Target, a ubiquitin-like domain-containing protein from Sphaerosporella brunnea: MGKNQRSTPPDGADIVVVITAHGLIDPMTIRVPAGETLQWLCYLLAHEFGIVSDHIVFIDEEGNSLPPMNHRVANLCYHGLQYQQFPRGWGYRFEAVIDE

Starting nanobody (VHH): QVQLVESGGGLVQAGGSLRLSCAVSGRSFSIYAMGWFRQAPGKEREFVAGISMSGGSTYVADSAKGRFTISRDNAKNSVYLQMDSLKPEDTALYYCAAALGDFSGEPLEEAFIQYWGQGTQVTVSS

Predicted complex (target, then binder):
Amino acid sequence: MGKNQRSTPPDGADIVVVITAHGLIDPMTIRVPAGETLQWLCYLLAHEFGIVSDHIVFIDEEGNSLPPMNHRVANLCYHGLQYQQFPRGWGYRFEAVIDE
Amino acid sequence: QVQLVESGGGLVQAGGSLRLSCAVSGRSFSIYAMGWFRQAPGKEREFVAGISMSGGSTYVADSAKGRFTISRDNAKNSVYLQMDSLKPEDTALYYCAAALGDFSGEPLEEAFIQYWGQGTQVTVSS
């Protein structure tokens, strides 16, 4: 039986994040350095969208909230998200919602 | 949105120096890893140098290592490429690039480049 699946990131691995958001035609692909948090990602997206970061909420594909912003993106596999392969690398897919 | 405008290109003799500048407008660019790519006639665009969001980490392609230095000034929203000991094979159109995410100690990948400049020509005569 071949073992080609990964369930968790290797230590120190950069994480690819594929972000969907209301109003985007195509998902955004972002390279998140090892050790960075959802807050770091939220700040990047807020700047890119031209909005205040505390209006961004992350939700998984089932509509559930992600863990608090101080959690490392690499650890999302421990919070119900699937660590999976995308064309540009391994990581996670989730949605950014603007909560005004 | 964000616009990148390169300047500082021109004609220079082999062994000479040039300093390229990239002005980033629209918003603060402190949240982008930045880099320079180049494209010579008849060749594919290639990575030249990259710098992390903070400026604390840089990476220079082997073809330019020891001769080119990348730097950034986040207060001025600018990125620079100091090119020394220029050779005719450095002749190319040089592009400034801004990436989504951060890159530390490794080349920027074109797949993550969100914004490109229009390029500035560098011509090195023998």
């Amino acid at each position: 039986m071949g073992k080609n699946q990964r369930s968790t990131p290797p230590d120190g691995a950069d994480i690819v994040v594929v972000i969907t958001a209301h109003g985007l035609i195509d998902p955004m692909t972002i390279r998140v350095p090892a050790g960075e948090t959802l807050q770091w990602l939220c700040y990047l997206l807020a700047h890119e969208f031209g909005i205040v970061s505390d209006h961004i909420v992350f939700i998984d594909e089932e509509g559930n909230s992600l863990p608090p912003m101080n959690h490392r993106v690499a650890n999302l596999c421990y919070h119900g998200l699937q660590y999976q392969q995308f064309p540009r690398g391994w990581g996670y897919r989730f949605e950014a919602v603007i909560d005004e | 949105q964000v616009q990148l405008v390169e300047s500082g290109g021109g004609l220079v003799q082999a062994g000479g120096s040039l300093r390229l500048s990239c002005a980033v407008s629209g918003r603060s660019f402190s949240i982008y890893a930045m880099g320079w790519f180049r494209q010579a006639p008849g060749k594919e665009r290639e990575f030249v140098a990259g710098i992390s969001m903070s400026g604390g980490s840089t990476y220079v392609a082997d073809s330019a290592k020891g001769r080119f230095t990348i730097s950034r000034d986040n207060a001025k929203n600018s990125v620079y490429l100091q090119m020394d000991s220029l050779k005719p094979e450095d002749t190319a159109l040089y592009y400034c690039a801004a990436a989504l995410g951060d890159f530390s100690g490794e080349p920027l990948e074109e797949a993550f480049i969100q914004y490109w400049g229009q390029g500035t020509q560098v011509t090195v005569s023998s």

The site on the target comprised a helical face (Trp40, Leu44, His47, Glu48), a strand running from Met28 to Arg31, and loop residues including Pro33 and Arg88. The binder's CDR1 and CDR2 met the helix, while CDR3 lay along the strand and reached both Glu48 and Arg88. Numbering is sequential along each chain and follows no antibody scheme. All structures and outcomes were computed, not measured, with binding predicted from a model's score for the interface.

## Step 1: Y115H

Binder Tyr115, in CDR3, lay against target Glu48 and hydrogen-bonded to it. With histidine there, the design was predicted to bind better and became the running best. His115 kept the hydrogen bond. Elsewhere, binder Leu100 shifted from Met28 to Glu48, Glu109 lost its salt bridge to Arg31, and Gln114 lost its hydrogen bond to Glu48. The smaller ring may have let the loop settle differently, but the contacts did not clearly explain the gain.

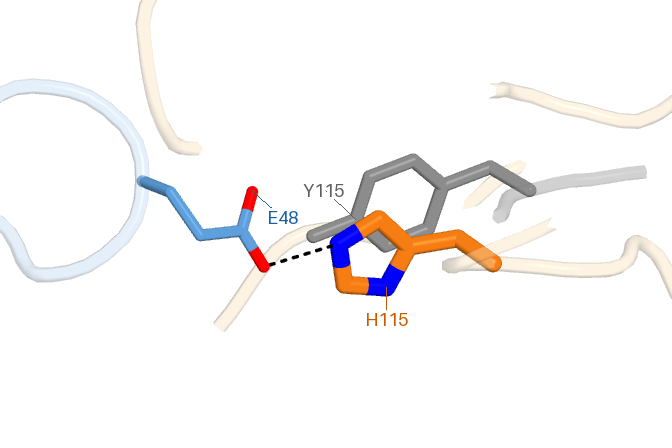
Y115H beside target Glu48, with the old side chain gray, the new one orange and the target blue. Each close-up shows one of several predicted models, with close polar atoms joined by dashes; the text goes by what most predictions agree on, which may be fewer bonds.

## Step 2: L100K

Leu100 of CDR3 rested on target Ile30 and Glu48. The predicted effect of lysine was strongly negative. No reliable pose emerged, perhaps because a charge is costly to bury beside the nonpolar Ile30.

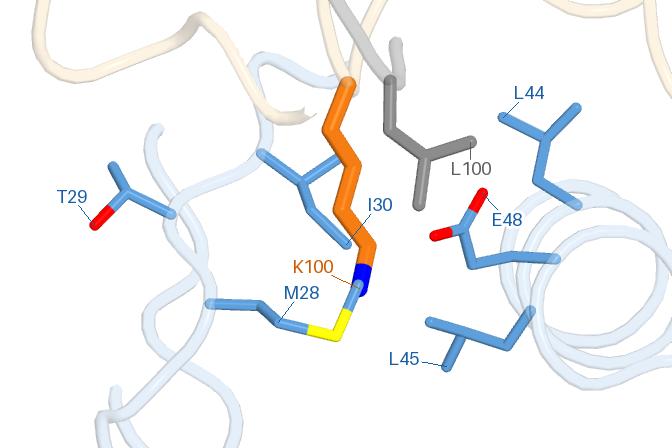
L100K overlaid on the earlier pose, among target Ile30, Leu44 and Glu48.

## Step 3: D102Y/H115T

In CDR3, Asp102 made a main-chain hydrogen bond with target Arg31 and touched Pro33, while His115 bonded to Glu48. The double mutant was far inferior by the score and could not be placed with confidence. Tyrosine may have crowded the strand, or threonine may have fallen short of Glu48; the pair did not separate these possibilities.

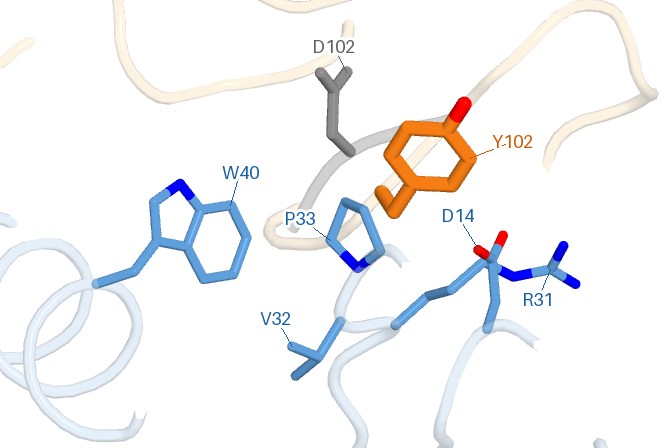
D102Y overlaid on the earlier pose, near target Arg31, Pro33 and Trp40.

## Step 4: Y32H/E109Q

Tyr32 of CDR1 hydrogen-bonded to target Glu48, and Glu109 of CDR3 now formed a salt bridge with Arg88. Together the mutations were expected to reduce affinity sharply. The binding mode became uncertain. Histidine has less reach than tyrosine and glutamine has no charge, so either interaction could have suffered.

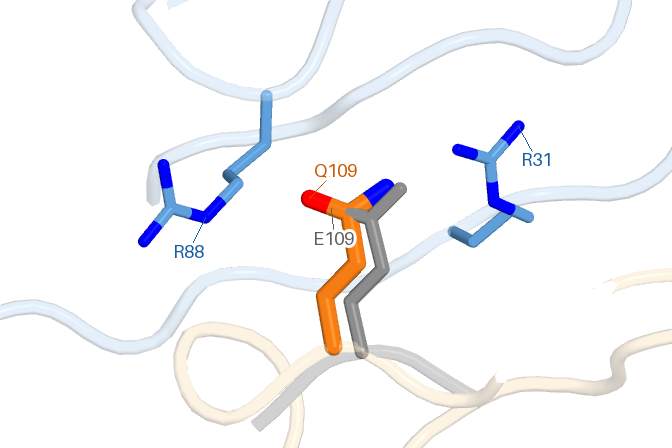
E109Q with target Arg31 and Arg88.

## Step 5: F112I

Phe112 of CDR3 spread across target Val16, Thr29, Ile30, Arg31 and Arg88. The isoleucine variant was predicted to bind much worse. Ile112 retained only Thr29, suggesting that a compact, branched side chain could not cover the surface spanned by the flat ring.

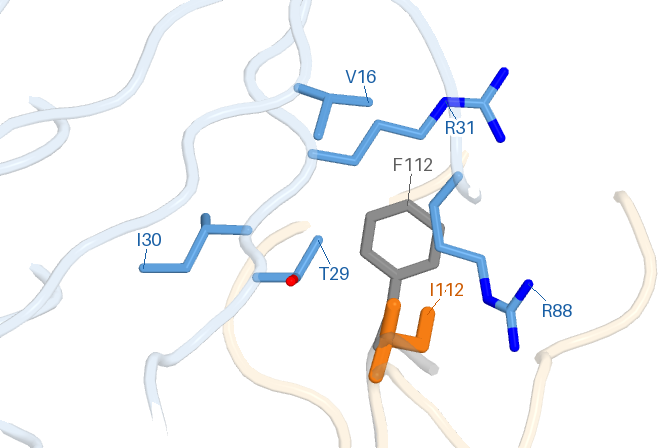
F112I among target Val16, Thr29, Ile30, Arg31 and Arg88.

## Step 6: G101E/H115F

Gly101 of CDR3 grazed target Ile30, Arg31, Trp40 and Leu44, and binder His115 bonded to Glu48. This pair had a large negative predicted effect, leaving no dependable pose. There was probably little room for glutamate between strand and helix, and the phenylalanine ring could not supply the hydrogen bond that tyrosine and histidine had made. Neither mutation was tested alone.

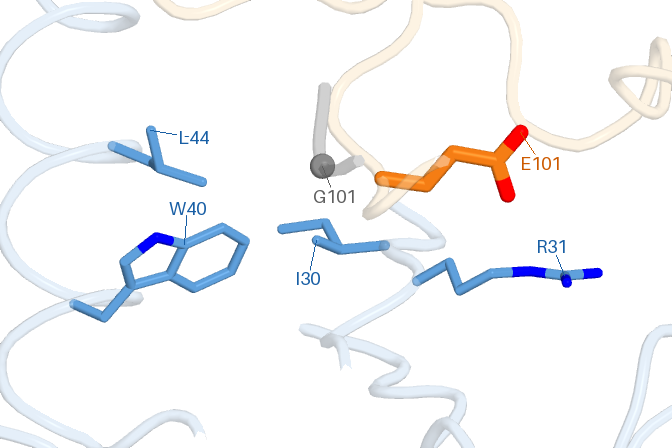
G101E overlaid on the earlier pose, with target Ile30, Arg31, Trp40 and Leu44.

## Step 7: F103L

Phe103 of CDR3 leaned on target Arg31. Leucine left predicted binding about the same and was not carried forward. Leu103 made no persistent contact with the target, so the ring's contact had apparently contributed little.

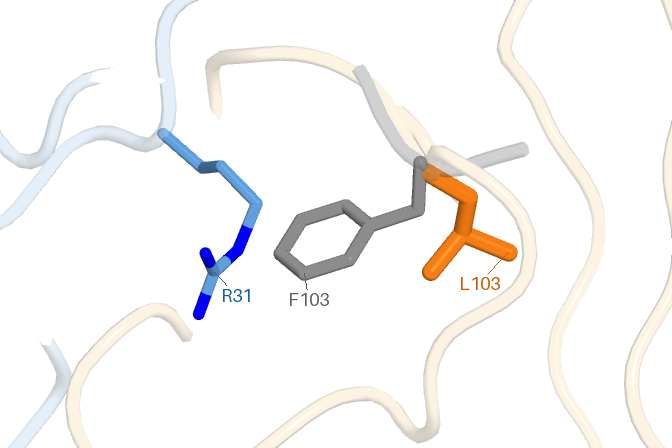
F103L beside target Arg31.

## Step 8: L100S

Serine replaced binder Leu100, which contacted target Ile30 and Glu48. The variant was far inferior to the running best by the score. Its placement was unresolved, but a small polar residue would plausibly leave the nonpolar surface between strand and helix uncovered.

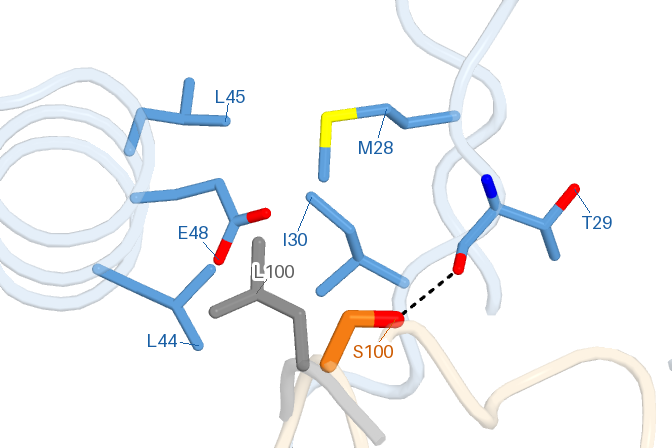
L100S with target Met28, Ile30, Leu44 and Glu48.

## Step 9: M53A

Met53 of CDR2 sat against target Trp40. Shortening it to alanine was expected to reduce affinity. Ala53 had no lasting contact, probably because a methyl group could not reach the indole ring.

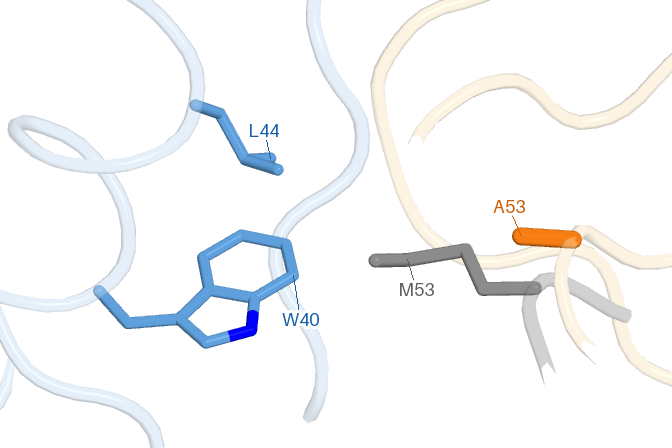
M53A near target Trp40 and Leu44.

## Step 10: M53W/A111S

Binder Met53 touched target Trp40, and Ala111 of CDR3 touched Arg88. With both replaced, the design was predicted to bind far worse, and the model settled on no convincing complex. Tryptophan may have been too bulky beside Trp40, although a cost from serine could not be excluded.

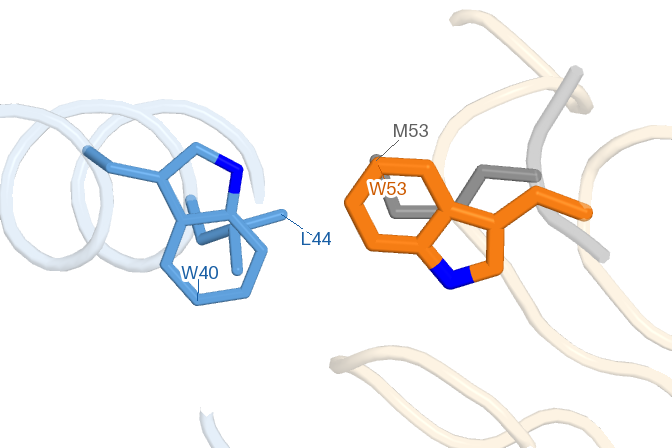
M53W near target Trp40 and Leu44.

## Step 11: S28A/I31H

In CDR1, Ser28 contacted target His47, and Ile31 lay across Leu44, His47 and Glu48. The predicted effect was negative. Ala28 still met His47, and His31 hydrogen-bonded to it but gave up Leu44 and Glu48. Binder Leu100 gained contact with Met28, and Gln114 gained packing and a hydrogen bond with Glu48. Lost nonpolar contact with the helix may have outweighed these additions, though the two mutations were not separated.

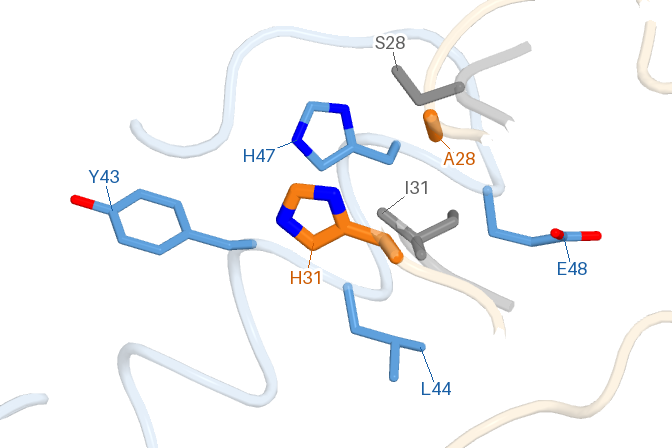
S28A/I31H with target Tyr43, Leu44, His47 and Glu48.

## Step 12: L100V/F112R

Binder Leu100 touched target Ile30 and Glu48, while Phe112 covered Val16, Thr29 to Arg31, and Arg88. A large loss of affinity was predicted for the pair. There was no trustworthy pose to inspect, but an arginine placed near target Arg31 and Arg88 could well have been repelled. Valine's share was unknown from this step.

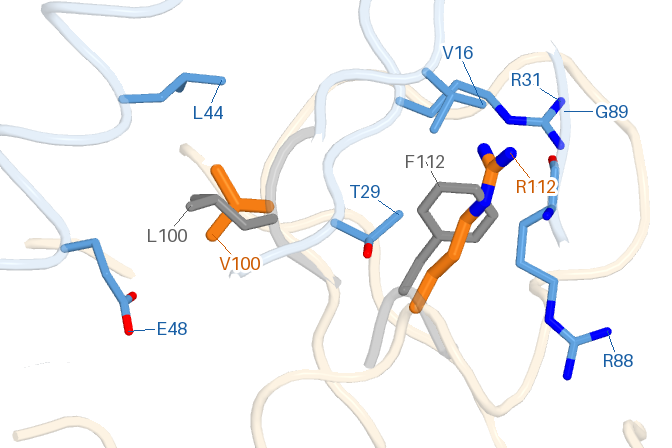
L100V/F112R overlaid on the earlier pose, with target Arg31, Leu44, Glu48 and Arg88.

## Step 13: Q114E

Gln114 of CDR3 rested against target Met28. Glutamate, although nearly the same shape, was much inferior by the score and gave no well-defined complex. The new negative charge may have been unfavorable near target Glu48, or costly to bury against Met28.

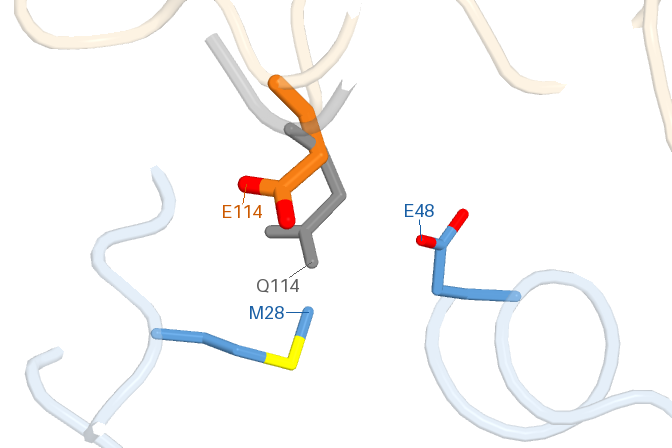
Q114E with target Met28 and Glu48.

## Step 14: A111E

Binder Ala111 contacted only target Arg88. Glutamate was expected to enhance affinity, and it joined His115 in the running best. Glu111 kept the Arg88 contact, added a salt bridge to it, and both touched and hydrogen-bonded to Thr29. The longer, acidic side chain likely reached polar partners that alanine could not use.

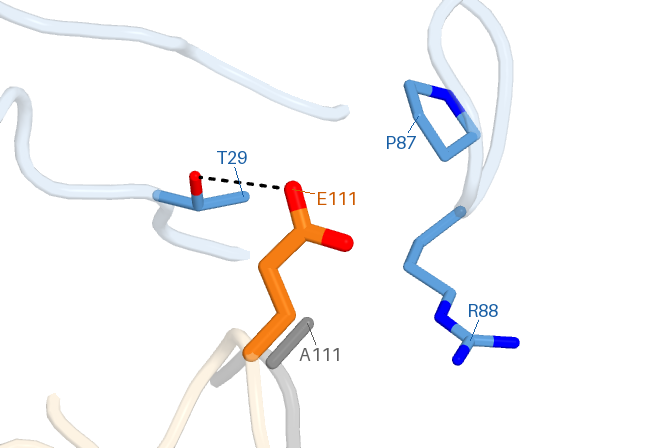
A111E with target Thr29, Pro87 and Arg88.

## Step 15: L100W/F103L

In the new running best, Leu100 met target Ile30, Leu44 and Glu48, and Phe103 met Arg31. The double mutant was predicted to bind much worse and lacked a reliable pose. Since F103L alone had been neutral in the earlier background, tryptophan was the likelier cause, presumably by overfilling the space between strand and helix.

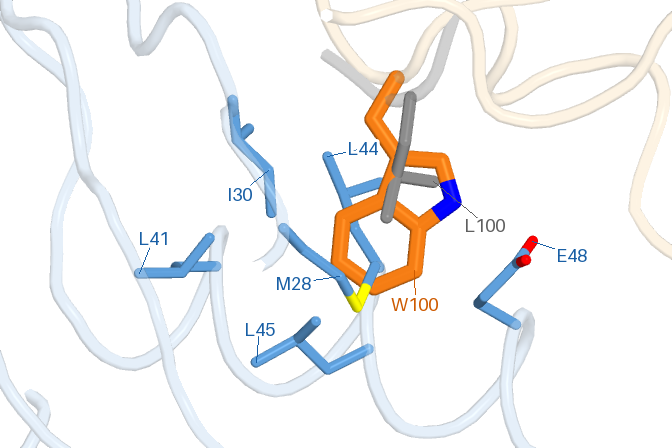
L100W overlaid on the earlier pose, among target Met28, Ile30, Leu44 and Glu48.

## Step 16: L100K

Lysine again replaced binder Leu100 against target Ile30, Leu44 and Glu48, this time with Glu111 present. The predicted effect was strongly negative, and the placement was uncertain as before. The nearby acid of Glu48 apparently could not compensate for a charge in largely hydrophobic surroundings.

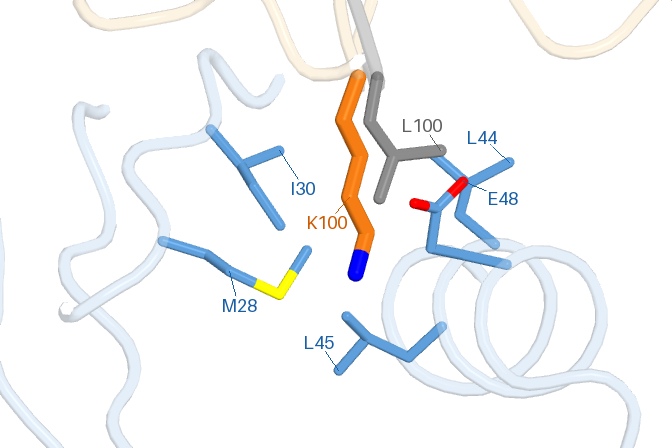
L100K overlaid on the earlier pose, with target Ile30, Leu44, Leu45 and Glu48.

## Step 17: L100V/D102E

Binder Leu100 contacted target Ile30, Leu44 and Glu48; Asp102 paired with the Arg31 backbone and touched Pro33. The variant was about level by the score, so the running best stood. Val100 kept leucine's partners and added Met28, while Glu102 kept aspartate's and added Trp40. Binder Ile31 gained contact with Glu48 and Gln114 with Met28, but Arg27 lost its hydrogen bonds to the target backbone at His47 and Glu48. Both mutations preserved side-chain character, which probably explained the tolerance and pointed to F112R as the main problem in step 12.

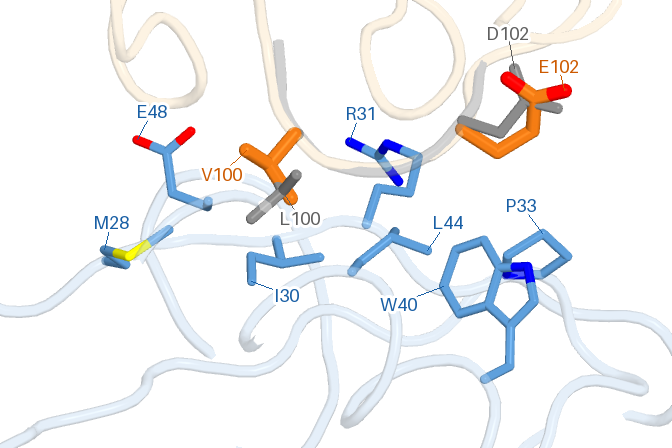
L100V/D102E with target Met28, Ile30, Arg31, Pro33, Trp40 and Leu44.

## Step 18: F112S

Binder Phe112 lay over target Thr29, Ile30, Arg31 and Arg88. Serine was expected to reduce affinity greatly. Ser112 only brushed Thr29 and Arg88. Binder Arg27 also lost its bonds to the backbone of His47 and Glu48, and Glu106 no longer sat near the like-charged target Asp14. As with isoleucine, losing the ring's broad coverage was the likely cause.

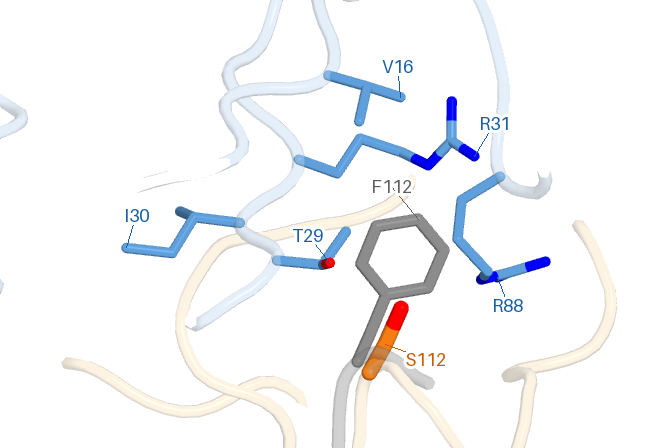
F112S among target Val16, Thr29, Ile30, Arg31 and Arg88.

## Step 19: F103D/E109W

Binder Phe103 leaned on target Arg31, and Glu109 lay against Arg88 in a salt bridge. The double mutant was predicted to bind better and became the running best. Asp103 only skimmed Pro33, while Trp109 rested on Arg88. Target Arg31 gained packing and a salt bridge from binder Asp102 and a hydrogen bond from Ser104. Binder Met53 lost contact with Trp40, Leu100 with Ile30, and Arg27 its bond to the Glu48 backbone. The loop may have rearranged favorably around Arg31 while Glu111 still supplied a countercharge for Arg88, but neither mutation could be credited alone.

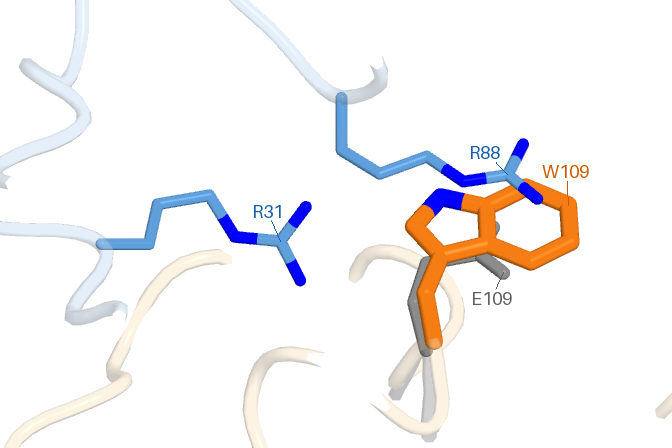
E109W with target Arg31 and Arg88.

## The resulting design

The best design overall carried F103D/E109W/A111E/Y115H and was predicted to bind far better than the start.

Final sequence: QVQLVESGGGLVQAGGSLRLSCAVSGRSFSIYAMGWFRQAPGKEREFVAGISMSGGSTYVADSAKGRFTISRDNAKNSVYLQMDSLKPEDTALYYCAAALGDDSGEPLWEEFIQHWGQGTQVTVSS

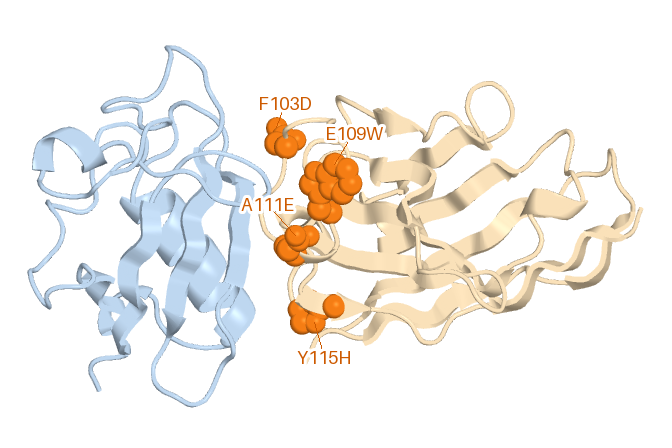
The whole final complex, with the target pale blue, the binder pale orange and the side chains of F103D/E109W/A111E/Y115H as orange spheres.

## What the predictions favored

CDR3 carried most of the confidently modelled final interface. The predictions favored phenylalanine at binder position 112, covering target Val16, Thr29, Arg31 and Arg88, and a medium-sized aliphatic residue at 100, either leucine or, alongside D102E, valine. The target's arginines suited acidic and hydrogen-bonding partners: Arg88 took a salt bridge from Glu111 and packing from Trp109, while Arg31 was held by Asp102, Ser104 and the backbone of Glu106 and Pro107. Position 103 did not need a ring.

On the helix, the favored arrangement offered target Glu48 hydrogen bonds from binder Tyr32 and His115, with nonpolar Ile31 against Leu44 and His47. Methionine was preferred to alanine at binder position 53, although its Trp40 contact was absent from the final design.

The predictions argued against lysine, serine and probably tryptophan at binder position 100, smaller nonaromatic residues and probably arginine at 112, and a negative charge at 114. Keeping Gly101 also looked prudent, though its replacement was tested only as part of a pair.